# A minibinder on the helical face of chorismate mutase

An arginine stands at one end of this site on bacterial chorismate mutase, beside a patch of small, mostly nonpolar side chains. Two acidic residues lie beyond the patch, and a second arginine sits on a neighbouring helix. The starting design is a 63-residue minibinder. All structures and binding effects described here are computed, and none is measured.

Target sequence: MADDKIEELRREIDEINDILLSLIADRQEISVAIGAIKVSRGLELYSEEREAELLEKFREDALERDLDPEYVEELMRVVLEHSRAAQRRIVGGGS

Starting binder sequence: MSRRGRRARRLARRLRRWARIERRNGQISREDLEAIARAFADQLRSEEDRRIYEEAARRILAE

Here is the predicted structure of the unmutated complex.
């Protein structure tokens, strides 16, 4: 009985993980699109000030959801690093 | 059913969505749309996926 309930909850987590991966993939594609526009217009890909603003907003959003803001910030730093890497590939792909 | 080209078709679907926005209200310029299309092609490592995507992108941009 308890084992059946644990398995049901694991299936719910699996569904959530699938949604998370889909959202991560979507975000990555949008980041590439933004990077493409910036390169096309001769704009800088990275702004430390803008990333700091994004991270502060993520902390605020975390508090609104009763999530640990430092946990959410750590998570989003990794997401932003990978977004920057994808955007840098646009610049380096020609050379 | 084959799973080949899944990522290529997903990228093409996103490009088509923005192509519709460009036609509808111009919030994305034609030049930006073309830059995005090229960048998406560069994200695909498989030659087969890239070929599938580029054919779809060419059709989308010709609309």
């Amino acid at each position: 009985m308890a084992d059946d309930k644990i398995e049901e909850l694991r299936r719910e987590i699996d569904e959530i993980n699938d949604i998370l991966l889909s959202l991560i993939a979507d975000r990555q594609e949008i980041s590439v699109a933004i990077g493409a526009i910036k390169v096309s217009r001769g704009l800088e890909l990275y702004s430390e000030e803008r990333e700091a603003e994004l991270l502060e907003k993520f902390r605020e959003d975390a508090l609104e959801r009763d999530l640990d803001p430092e946990y959410v910030e750590e998570l989003m730093r990794v997401v932003l690093e990978h977004s920057r890497a994808a955007q840098r590939r646009i610049v380096g792909g020609g050379s | 059913m084959s799973r080949r080209g899944r990522r290529a078709r997903r990228l093409a679907r996103r490009l088509r969505r923005w192509a519709r926005i460009e036609r509808r209200n111009g919030q994305i310029s034609r030049e930006d749309l073309e830059a995005i299309a090229r960048a998406f092609a560069d994200q695909l490592r498989s030659e087969e996926d890239r070929r599938i995507y580029e054919e779809a992108a060419r059709r989308i941009l010709a609309e």

The binder's first helix faces target D26 and E29, while its second runs between the two target arginines, R41 and R89. Each round makes substitutions in the incumbent, the best design so far, and is compared with it.

## The second helix, opposite target A36 to R41

Does the binder attach better after A35Q? No, it is predicted to attach about as before, so the incumbent stays. In the second helix, binder A35 touches only target A36, whereas glutamine also reaches V39 and S40. Hydrogen bonds appear elsewhere, but binder R10 loses one to the backbone of target S22.

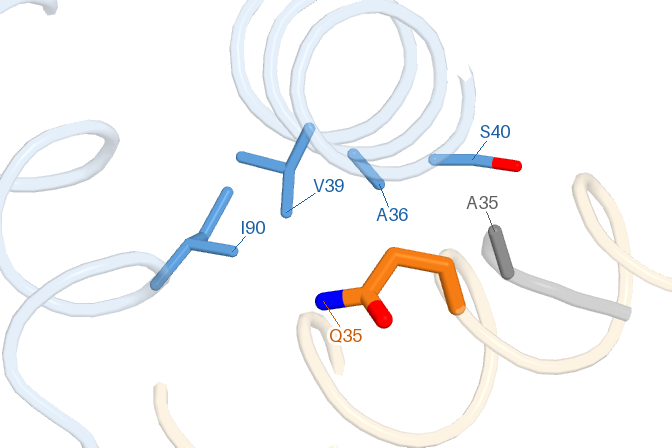
A35Q beside target A36, V39 and S40, with the old side chain gray, the new one orange and target residues blue. Dashes in these pictures mark polar contacts in a single prediction; the discussion ignores those that don't recur across predictions.

With D32S and I36L, does the binder become less sticky? Yes, far less sticky by prediction, and both are dropped. Binder D32 forms a salt bridge with target R41, and I36 rests against target A33 and I37. The variant cannot be placed reliably on the target. Losing the charge or changing the side-chain branching could each be responsible.

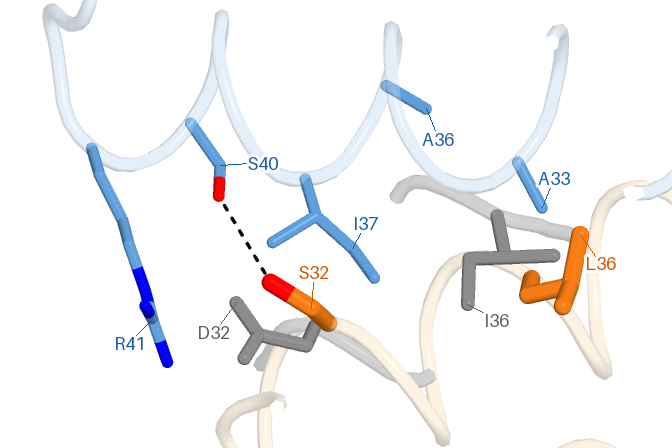
D32S and I36L with target A33, I37 and R41.

Would the A35Y variant bind less well than the incumbent? No, it is expected to bind better, and it takes over. Tyrosine extends alanine's contact with target A36 to V39 and S40, and binder D32 gains a hydrogen bond to S40. A broad ring may cover this surface well, but glutamine reaches the same residues without a gain, so reach alone is no explanation.

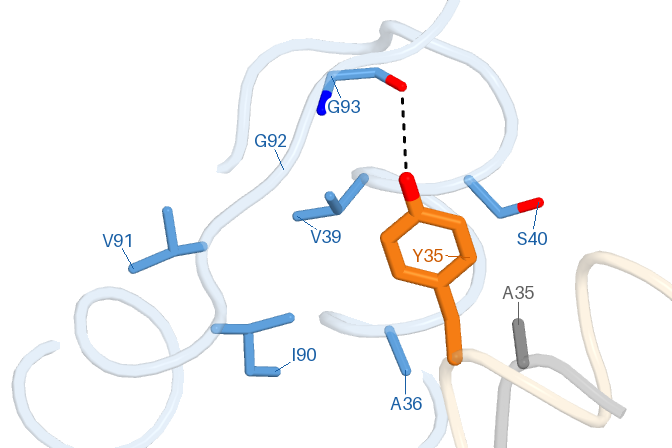
A35Y with target A36, V39, S40 and I90.

Does D32R improve attachment? No, the modelled attachment is far weaker, and aspartate stays. Binder D32 touches target I37, hydrogen-bonds to S40 and pairs with R41. With arginine, no dependable bound arrangement emerges. Repulsion from R41 is a plausible cause, and both variants lacking this aspartate fare very badly.

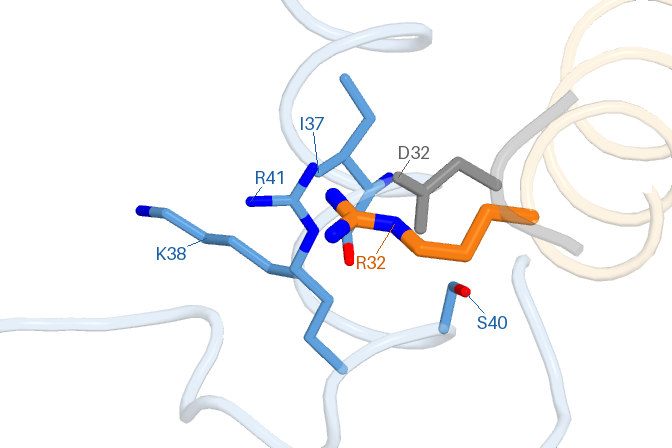
D32R laid onto the earlier design's pose, near target I37, S40 and R41.

## Both helices and the loop between them

Does W18Y make the binder less sticky? No, it is predicted to become stickier, and the substitution is kept. In the incumbent's first helix, W18 lies against target A33 and I37, while tyrosine touches only A33. The smaller ring may fit more comfortably, though the contacts do not explain the gain.

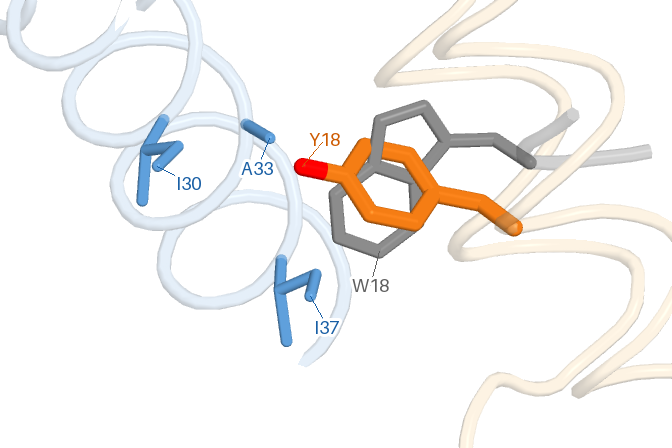
W18Y with target I30, A33 and I37.

Would S29T together with E31R weaken binding? No, computed binding improves, and both are carried forward. Binder loop position 29 only grazes target R41 with either side chain. At binder position 31, glutamate brushes target S40, whereas arginine donates a hydrogen bond to its backbone. That bond may help, but this round cannot divide the credit.

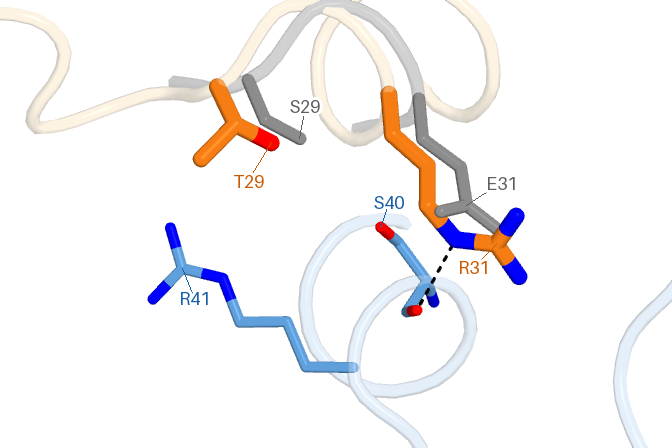
S29T and E31R near target S40 and R41.

Is attachment better after Q43A? No, it is predicted to be much the same, and glutamine remains. Binder Q43, in the second helix, leans on target V32, while the short alanine makes no lasting contact. That touch seems to contribute little.

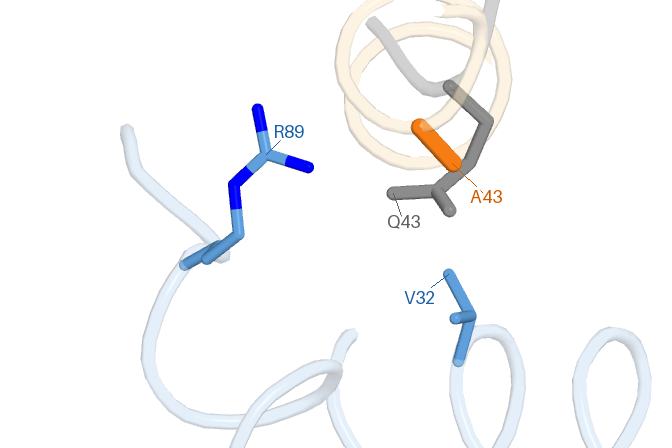
Q43A with target V32 and R89.

Is the L11F variant less sticky? No, it is modelled as about equally sticky, so leucine stays. Either side chain on the binder's first helix lies against target E29. The larger ring finds no new partner, and presumably gains little beside a charged residue.

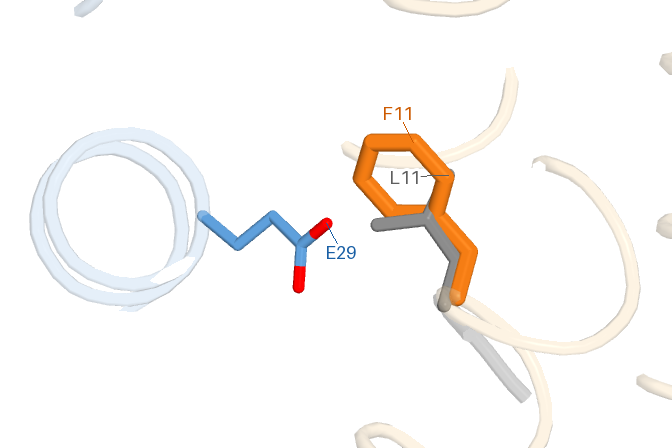
L11F beside target E29.

Would the I28H variant bind less well? Yes, weaker binding is predicted, and it is set aside. Binder I28, in the loop, lightly touches target I37 and R41. Histidine holds neither contact, and the backbone hydrogen bond from binder Q27 to target R41 disappears. Isoleucine may help position the loop for that bond.

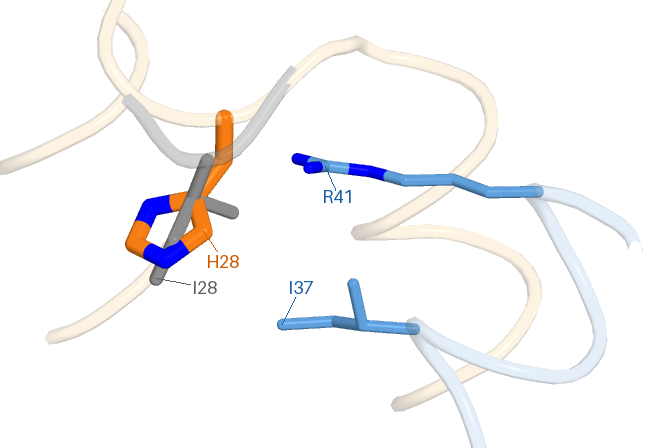
I28H near target I37 and R41.

## The edge at target R89

Do D42T and R45D make the binder attach better? Yes, predicted attachment improves, and the pair joins the incumbent. Neither old residue has a stable target contact. Now binder T42 skims target R89 and I90, and D45, in the following loop, forms a salt bridge with R89. Binder Q43 also gains a hydrogen bond to the backbone of target A86. Charge pairing is a likely contributor, although neither substitution is tested alone.

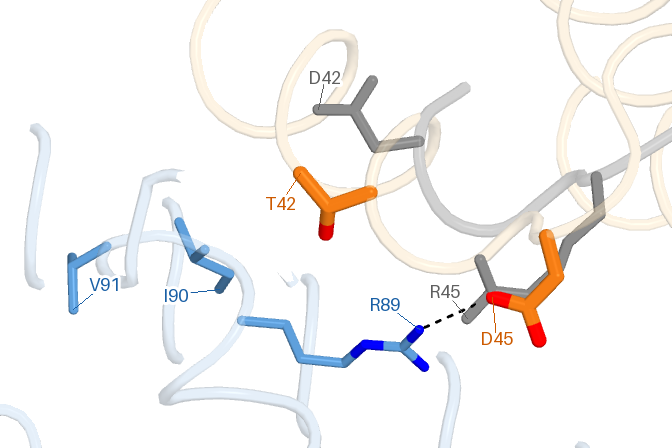
D42T and R45D with target R89, I90 and V91.

## The nonpolar patch and its rim

With Y35Q, does the binder lose stickiness? No, it is computed to be about as sticky, and tyrosine stays. Both residues cover target A36, V39 and S40, though binder R31 loses its packing against S40. Glutamine thus ties with alanine earlier and tyrosine here, which cautions against calling the ring essential.

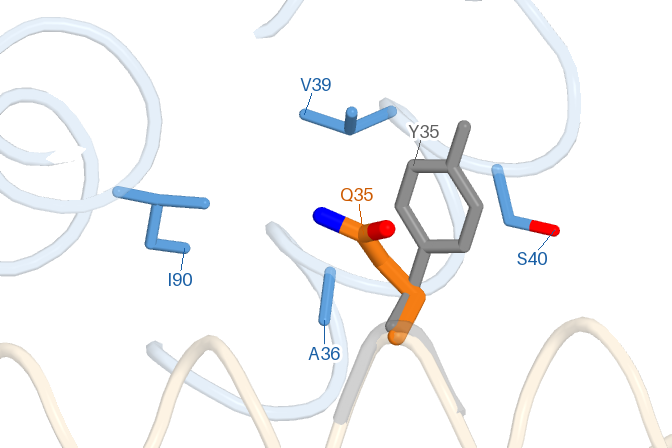
Y35Q with target A36, V39 and S40.

Would the Y35F variant bind less well than the incumbent? No, about as well by prediction, and it is not adopted. Phenylalanine keeps tyrosine's contacts with target A36, V39 and S40, suggesting that the hydroxyl adds little.

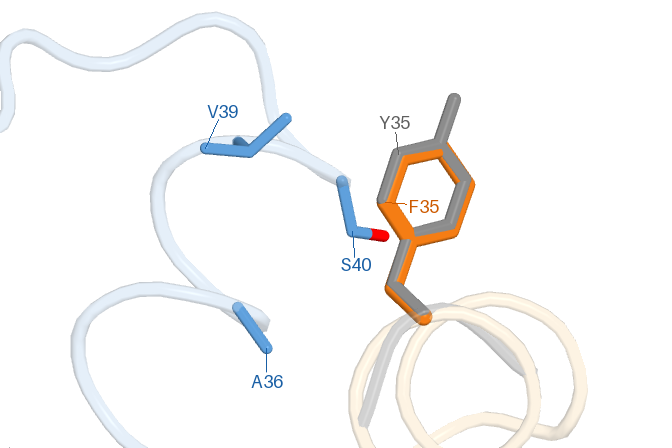
Y35F with target A36, V39 and S40.

Does the binder attach better after F40Y? No, expected attachment is roughly unchanged, so phenylalanine remains. Binder F40, in the second helix, sits against target V32 and A33. Tyrosine contacts V32 and E29 and hydrogen-bonds to the E29 backbone. The new bond may only repay the cost of taking a hydroxyl out of water.

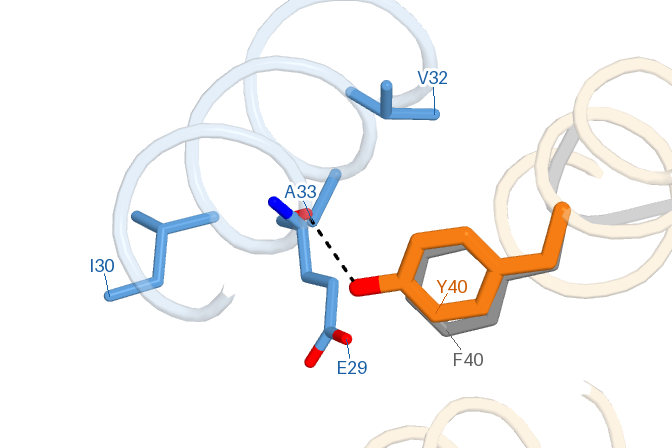
F40Y with target E29, V32 and A33.

Do R31E and T42S leave the binder less sticky? Yes, it is predicted to be less sticky, and neither is kept. Binder E31 only brushes target S40, giving up arginine's packing and backbone hydrogen bond there. Binder S42 skims target R89 and I90 as threonine does. The visible loss is at position 31, but serine could also contribute.

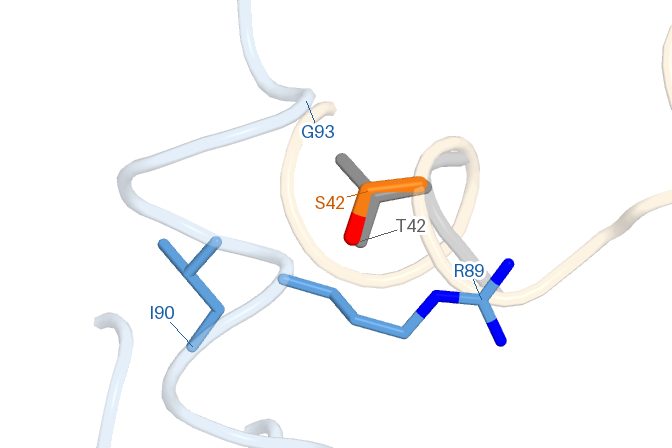
T42S near target R89, I90 and G93.

Would R31E with A39M weaken binding? Yes, predicted binding is far weaker, and the incumbent stands. Binder position 31 again loses its hold on target S40. Binder A39 rests on target I90; methionine also reaches A36, while binder Q43 loses its bond to target A86. The longer side chain may crowd a tight space, though its effect is not isolated.

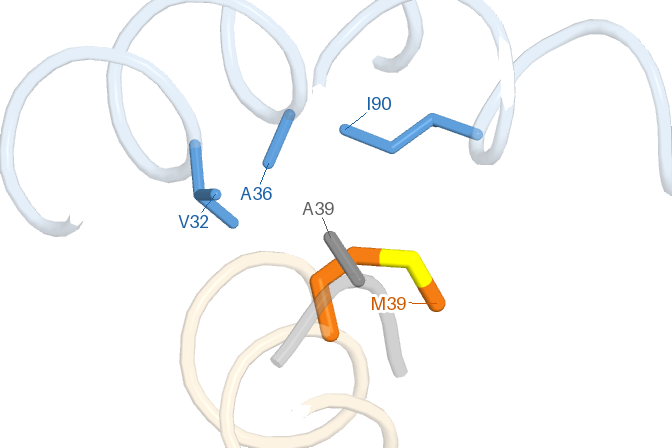
A39M with target V32, A36 and I90.

Is attachment better after R31E and Y35A? No, it is modelled as about the same, and the incumbent is retained. Binder position 31 loses its bond to target S40, and position 35 keeps target A36 but gives up V39 and S40. Other contacts shift both ways, with binder R10 regaining its bond to target S22. The contacts do not explain why reversing two adopted substitutions costs so little, and the result argues against blaming R31E alone for the preceding losses.

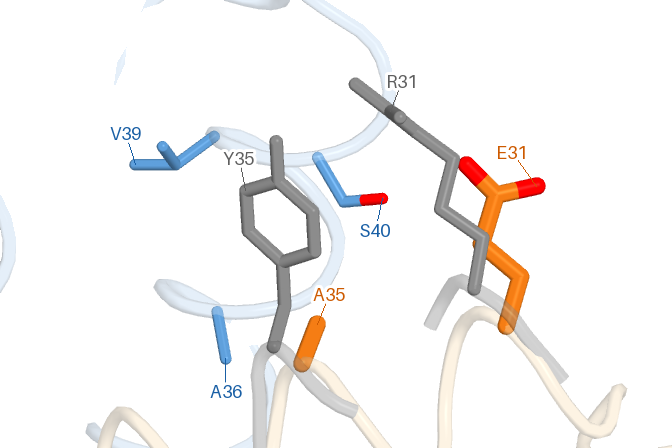
R31E and Y35A with target A36, V39 and S40.

## The whole interface

The best design carries W18Y, S29T, E31R, A35Y, D42T and R45D. It is predicted to bind far better than the starting design, with a confidently modelled interface.

Final binder sequence: MSRRGRRARRLARRLRRYARIERRNGQITRRDLEYIARAFATQLDSEEDRRIYEEAARRILAE

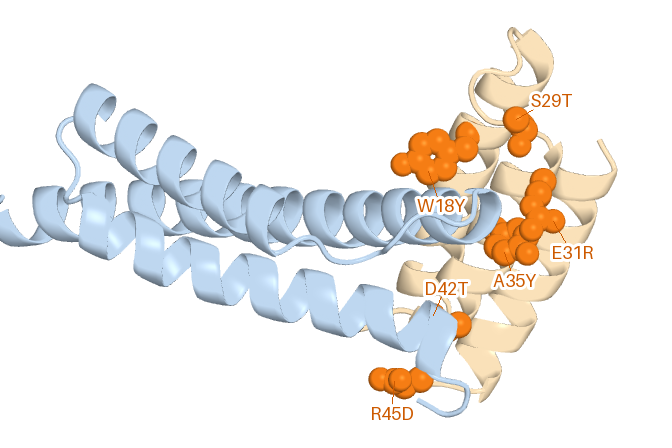
The final complex, with the target pale blue, the binder pale orange and side chains that differ from the start as orange spheres.

What does this target want from a binder? The predictions favor a nonpolar centre bordered by complementary charges. Binder I36, A39 and F40 cover target V32, A33, A36, I37 and I90. An aspartate at binder position 32 meets target R41 and is the best-supported charge preference, while another at 45 meets target R89. Binder R10 and R14 pair with target D26 and E29, though neither is varied.

Elsewhere on the binder, the predictions favor tyrosine over tryptophan at 18, isoleucine over histidine at 28 and probably a small residue at 39. Position 35 accepts tyrosine, phenylalanine or glutamine, and the value of Y35 and R31 appears to depend on the surrounding sequence. Extra bulk at 11 or a hydroxyl at 40 brings no clear predicted gain. The changes to avoid most are a positive charge at 32 and the pairs D32S with I36L and R31E with A39M.